Designing a minibinder against ribosomal protein bS16

A phenylalanine stands out at this site on small ribosomal subunit protein bS16 from Candidatus Roizmanbacteria: it offers an aromatic ring on a surface otherwise rich in lysines and aliphatic side chains. The binder is a helical miniprotein of 94 residues.

Target sequence: MATTLRLFKIGKKGYHTFKIVAVDRRYKADGDYIEALGAYNPNVDPVAFELKKERFEYWTNKGAIISEGLGKLLKNKDIKKKL

Starting binder sequence: QNLPFTIMATLIAFSETPEEAAESVYEFLENYGEKEGNPNVKAEALEEYKEAYQTDEVYERAKRIYGKNFTKSKEQVRYMLKVLIEKLEEKLAQ

That phenylalanine is target Phe56, and the binder's first helix initially meets it with Leu3 and Thr6. The binder's second helix reaches target Lys75 and the stretch from Lys80 to Leu83, while its fourth helix lies against the target loop around Ile66. All structures and changes in binding described here are computed, and none has been checked by experiment. Each candidate is made from the running best, which at first is the starting design.

1. With L3A, E20D and R64E, predicted affinity falls sharply. Binder Leu3 normally rests against target Lys53, Phe56 and Glu57, and binder Glu20 forms a salt bridge with target Lys75, while binder Arg64 only grazes the target loop. Shortening the first two side chains could cost both packing and charge pairing, but the candidate cannot be placed reliably, and the three effects cannot be separated.

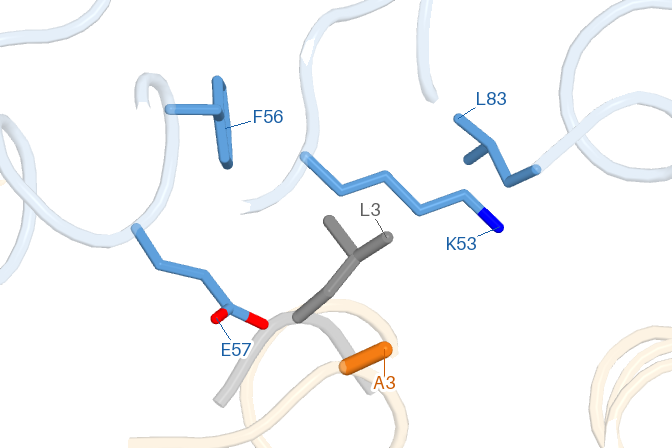
L3A is overlaid on the earlier pose near target Lys53, Phe56, Glu57 and Leu83, with the old side chain gray, the new one orange and target residues blue. Dashes in these pictures mark polar contacts in a single prediction; the text goes by what most predictions agree on, which may be fewer bonds.

2. A21L, in the binder's second helix, ranks worse. Neither alanine nor leucine makes lasting contact with the target here, yet binder Asn31 loses its hydrogen bond to the backbone of target Lys81. The extra bulk may act indirectly, by altering how this helix sits.

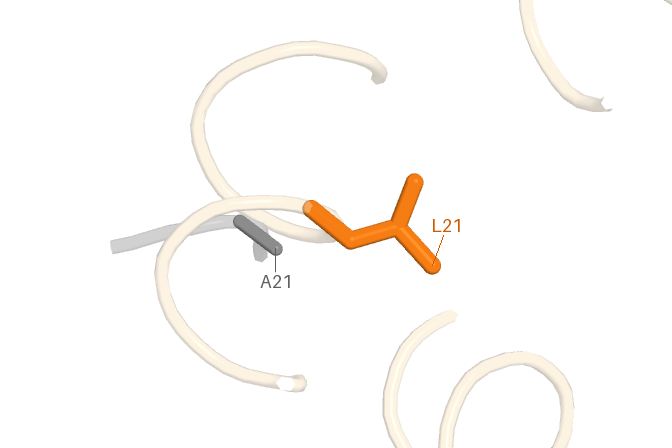
A21L is shown with no target residue near enough to draw.

3. The combination N2P, I7E and Y66L is predicted to weaken binding greatly. In the running best, binder Ile7 touches target Leu74 and Leu83, binder Tyr66 covers target Ile66 and Gly71, and binder Asn2 is peripheral. No dependable binding mode emerges for the candidate. Putting a carboxylate between two leucines is a plausible liability, although the other replacements may contribute.

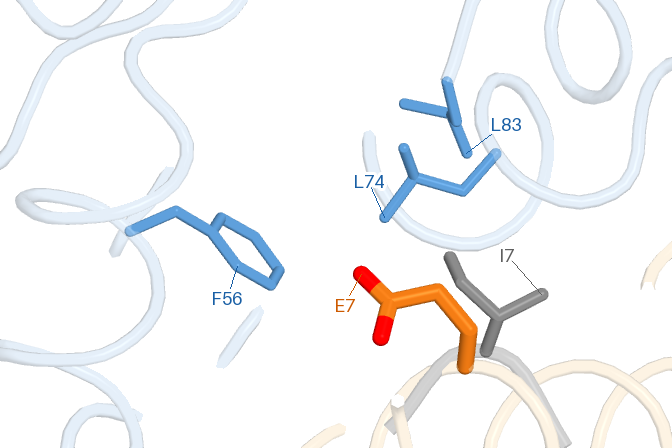
I7E is overlaid on the earlier pose beside target Phe56, Leu74 and Leu83.

4. For E27Y, in the second helix, the predicted effect is strongly negative. Binder Glu27 only brushes target Lys77, and with tyrosine the binder has no well-defined placement. Losing a negative charge near so many target lysines might matter, but that faint contact does not explain so large a drop.

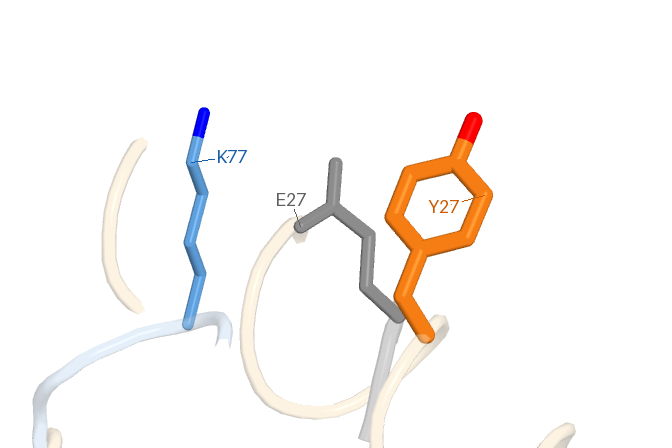
E27Y appears next to target Lys77.

5. This candidate carries E20N, F28L and I65V, and it ranks far worse. Asparagine lacks the charge that pairs binder Glu20 with target Lys75, and leucine offers less surface than binder Phe28 lays against target Lys80 and Leu83. Valine trims binder Ile65, which meets target Ile66 through packing and a backbone hydrogen bond. The new arrangement is too uncertain to show which change matters most.

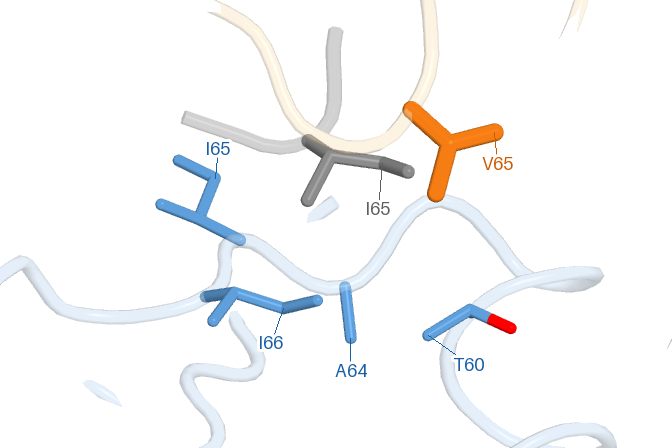
Binder replacement I65V is shown with target Thr60, Ala64, Ile65 and Ile66.

6. When L11Y, F28E and Y32F are made together, the modelled interface deteriorates severely. Beforehand, binder Leu11 lies along target Lys75 and Lys80, binder Phe28 leans on target Lys80 and Leu83, and binder Tyr32 just reaches that leucine. Afterwards there is no trustworthy pose. Exchanging a packed ring for glutamate could be costly, but this candidate does not isolate that change.

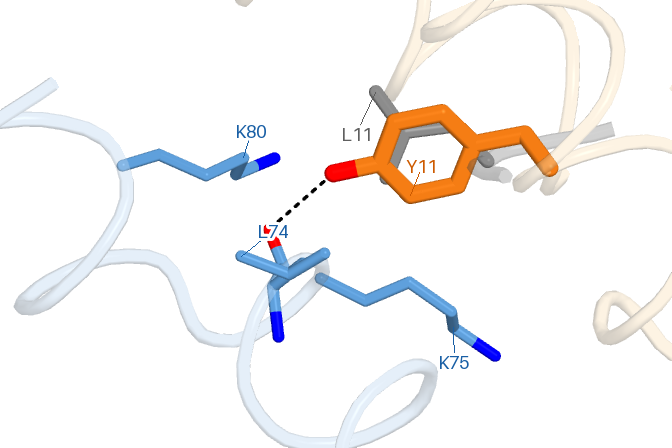
L11Y is drawn among target Leu74, Lys75 and Lys80.

7. L3F, near the start of the first helix, ranks better and becomes the running best. The binder shifts, and its Phe3 only skims target Glu57, whereas leucine also lay against target Lys53 and Phe56. Binder Pro4 now rests on target Glu57, and binder Thr6 hydrogen-bonds to it, while binder Gln1, Ile7 and Thr10 let go of target Asn61, Leu74 and Gly71, respectively. The gain seems to come from this repositioning, since the ring's own contacts do not account for it.

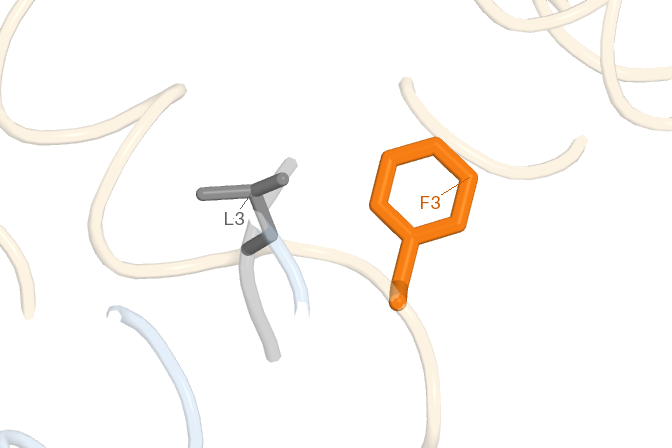
L3F is shown with the old binder laid onto the new pose and no target residue close enough to draw.

8. Adding T6I, L11Y and E30Q makes predicted affinity rise, and all three are carried forward. Binder Ile6 gives up threonine's hydrogen bonds to target Glu57 and Thr60, and packs against both of them and Phe56. Where leucine had only light contact left, binder Tyr11 lies along target Leu74, Lys75 and Lys80 and hydrogen-bonds to the Leu74 backbone. Binder position 30 stays out of steady contact. The pose shifts again, bringing binder Phe3 against target Leu51 and Lys53. Fuller packing along the first helix is the likely reason, though no single replacement can claim it.

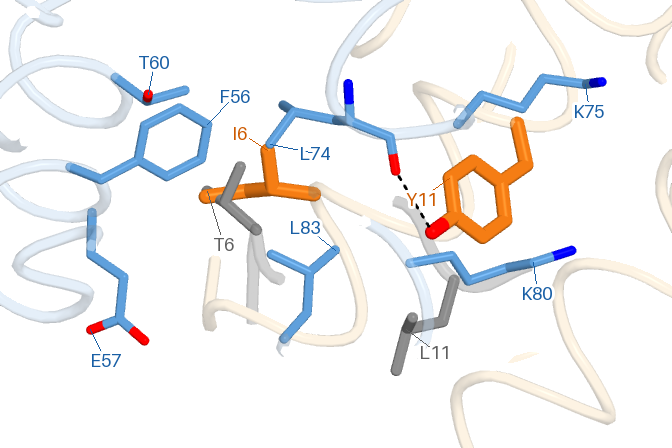
T6I and L11Y are shown with target Phe56, Glu57, Thr60, Leu74, Lys75, Lys80 and Leu83.

9. I6K, Y11E and S15E together rank far worse. Charges now occupy the places where binder Ile6 meets target Phe56 and binder Tyr11 meets target Leu74, while binder Ser15, in a loop, hardly reached target Lys75 to begin with. The candidate finds no convincing placement. Nearby opposite charges on the target apparently cannot make up for the lost nonpolar surface.

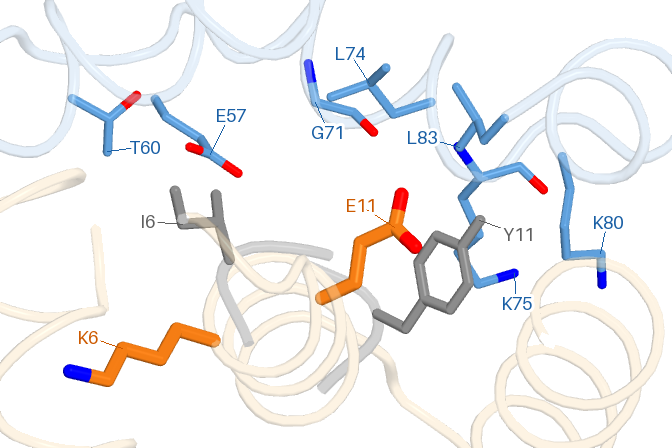
Y11E and I6K are overlaid on the earlier pose near target Glu57, Thr60, Leu74, Lys75 and Lys80.

10. With S24K, in the second helix, predicted affinity falls steeply. Serine hydrogen-bonds to target Lys80, whereas the new lysine lies against target Lys75. Binder Tyr11 loses its packing with target Leu74 and Lys80, although binder Phe14 gains a backbone hydrogen bond to target Lys75. A long, positive side chain between two lysines probably brings both crowding and repulsion.

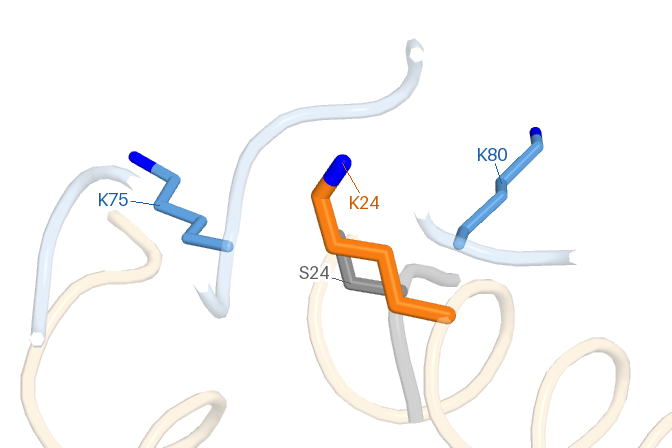
S24K is drawn with target Lys75 and Lys80.

11. E20Q is predicted to weaken binding. Binder Glu20 both touches target Lys75 and forms a salt bridge with it, while glutamine keeps no stable contact. Because the two side chains are nearly the same size, the comparison points to the negative charge as the useful feature.

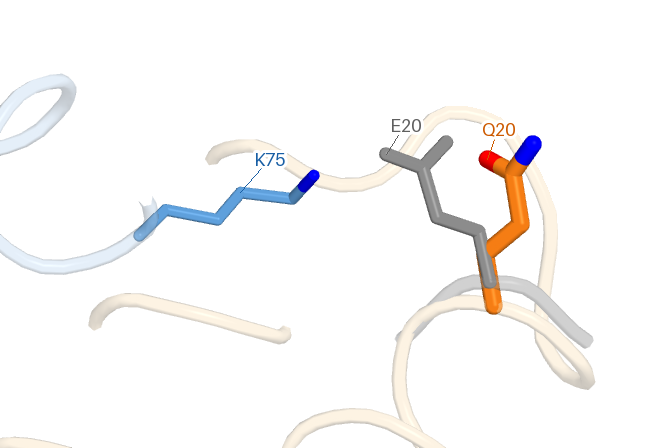
E20Q appears beside target Lys75.

12. F14L, in the first helix, leaves predicted affinity about the same, and the running best keeps phenylalanine. The ring spans target Glu68, Gly71 and Lys72, while leucine reaches only Gly71. The binder's fourth helix also loses some packing, and binder Tyr32 gains contact with target Leu83. A smaller hydrophobic side chain appears adequate here.

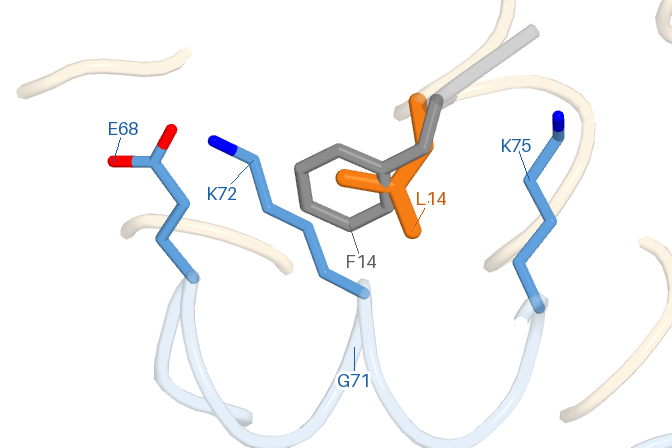
F14L is shown with target Glu68, Gly71, Lys72 and Lys75.

13. The predicted effect of F3H, I6T and N69E is heavily negative. Binder Phe3 sits among target Leu51, Lys53, Phe56, Glu57 and Leu83, with binder Ile6 sharing the Phe56 patch. Histidine and threonine make that face more polar, and N69E puts an acid near target Glu68, which asparagine scarcely touched. Any of these could hurt, and the resulting complex is too uncertain to read.

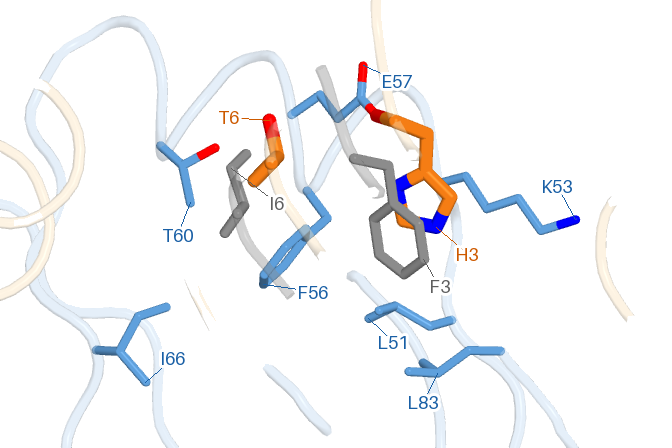
F3H and I6T are drawn with target Leu51, Lys53, Phe56, Glu57, Thr60, Ile66 and Leu83.

14. With F3W, E27S and R61Y, the modelled interface deteriorates greatly. Tryptophan keeps the same target partners as phenylalanine, but serine gives up the salt bridge that binder Glu27 now makes with target Lys80. Binder Arg61 rests on target Thr60 and hydrogen-bonds to target Asn61, whereas tyrosine merely grazes Thr60. Binder Ile6 also leaves Thr60. These losses may outweigh a new salt bridge from binder Glu36 to target Lys53, though tryptophan's bulk could also be responsible.

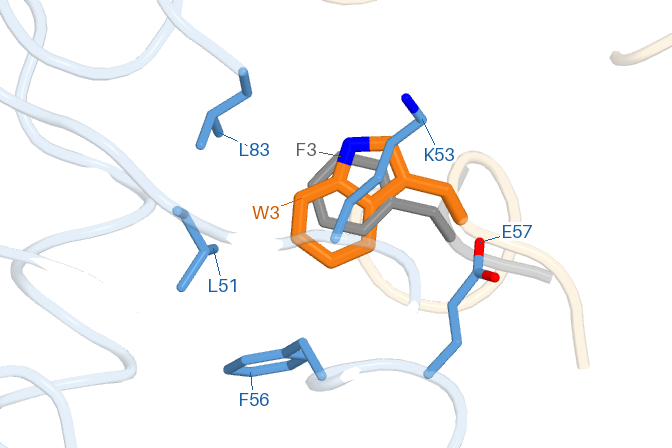
F3W appears among target Leu51, Lys53, Phe56, Glu57 and Leu83.

15. Y66K, in the fourth helix, is predicted to strengthen binding and joins the running best. Tyrosine lay against target Ile66 and Gly71, while lysine only lightly meets target Ile65 and Glu68. Binder Phe14 now reaches target Ile66 and gains a backbone hydrogen bond to target Lys75, and binder Ile7 meets target Phe56, although some packing is lost elsewhere. Removing the ring may let the first helix settle differently, and a positive charge near target Glu68 may help.

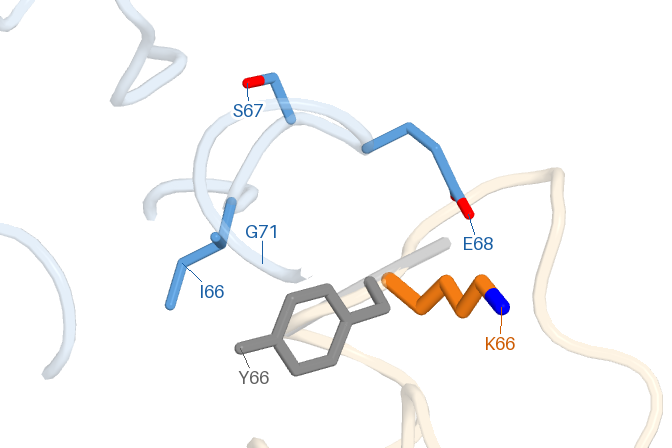
Binder replacement Y66K is shown with target Ile66, Ser67, Glu68 and Gly71.

16. F14K ranks far worse. Binder Phe14 covers target Ile66, Ser67, Glu68 and Gly71. Lysine keeps the backbone hydrogen bond to target Lys75 and adds a hydrogen bond to the backbone of target Ile66, but packs only against Gly71, and binder Phe28 parts from target Lys80. Since leucine was tolerated earlier, this position seems to need nonpolar character more than a ring as such.

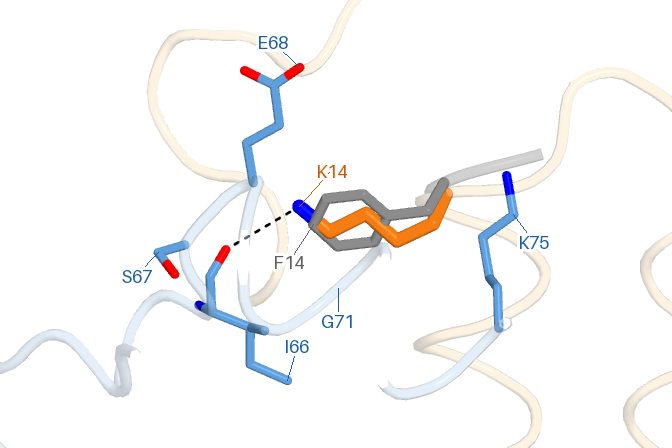
F14K is drawn with target Ile66, Ser67, Glu68, Gly71 and Lys75.

17. For S24A the predicted effect is roughly neutral, so serine stays. Alanine loses the hydrogen bond to target Lys80, but binder Glu27 packs against that lysine, binder Ser15 bonds to target Lys75, and binder Lys66 pairs with target Glu68. Taken with S24K, this suggests that being small and uncharged matters more here than having a hydroxyl.

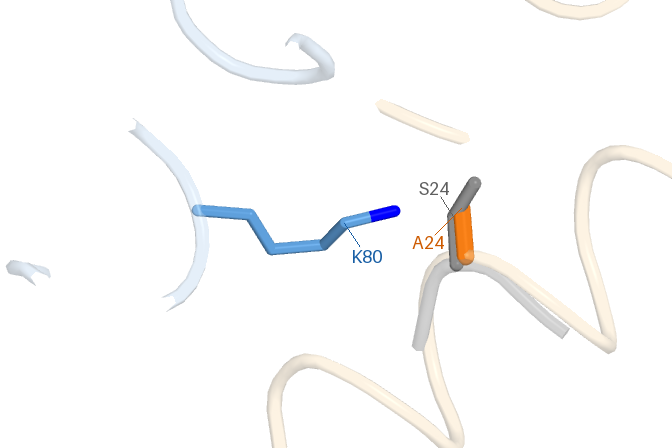
S24A appears next to target Lys80.

18. N2E, T10V and I65V leave the ranking essentially unchanged and are not adopted. Binder position 2 remains at the fringe near target Glu57, and binder Val10 touches target Ile66 more lightly than threonine did. Binder Val65 preserves both the packing and the backbone-to-backbone hydrogen bond with target Ile66. That tolerance hints that the drop in candidate 5 owes more to E20N or F28L, although the surrounding design differs.

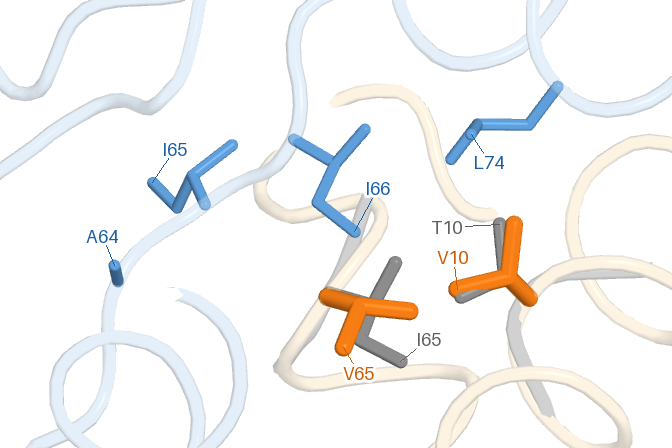
Binder replacements I65V and T10V are shown with target Ala64, Ile65, Ile66 and Leu74.

The overall best is candidate 15, which carries L3F, T6I, L11Y, E30Q and Y66K. It ranks far better than the starting design, and its interface is predicted with confidence.

Final binder sequence: QNFPFIIMATYIAFSETPEEAAESVYEFLQNYGEKEGNPNVKAEALEEYKEAYQTDEVYERAKRIKGKNFTKSKEQVRYMLKVLIEKLEEKLAQ

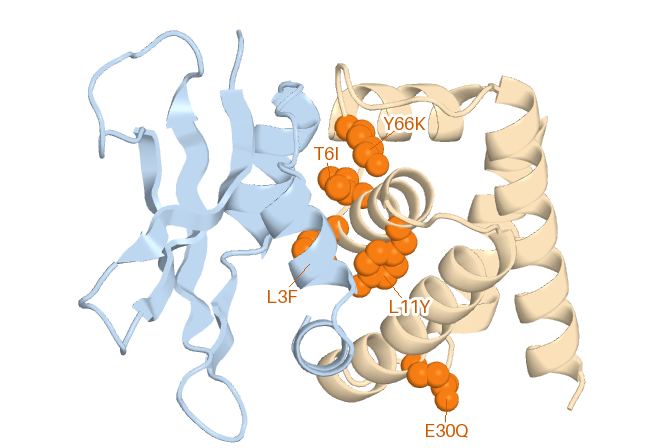
The whole final complex is shown with the target pale blue, the binder pale orange and the side chains that differ from the start as orange spheres.

For this target, the predictions favor a largely nonpolar face on the binder's first helix. Binder Phe3, Ile6 and Ile7 gather around target Phe56, binder Tyr11 combines packing with a hydrogen bond at target Leu74, and binder position 14 suits a hydrophobic residue over target Gly71. Every candidate that puts a charge on this face ranks far worse, though only F14K tests that alone.

On the second helix, they favor acids facing the target's lysines, with binder Glu20 paired to target Lys75 and binder Glu27 to target Lys80. Binder position 24 is best kept small and uncharged, and binder Phe28 is worth retaining against target Lys80 and Leu83, on evidence from combined replacements only. On the fourth helix, isoleucine or valine at binder position 65 maintains the backbone pairing with target Ile66, and lysine is preferred to tyrosine at binder position 66. The predictions argue against extra bulk at binder position 21, removing the paired acids, and placing a lysine between target Lys75 and Lys80.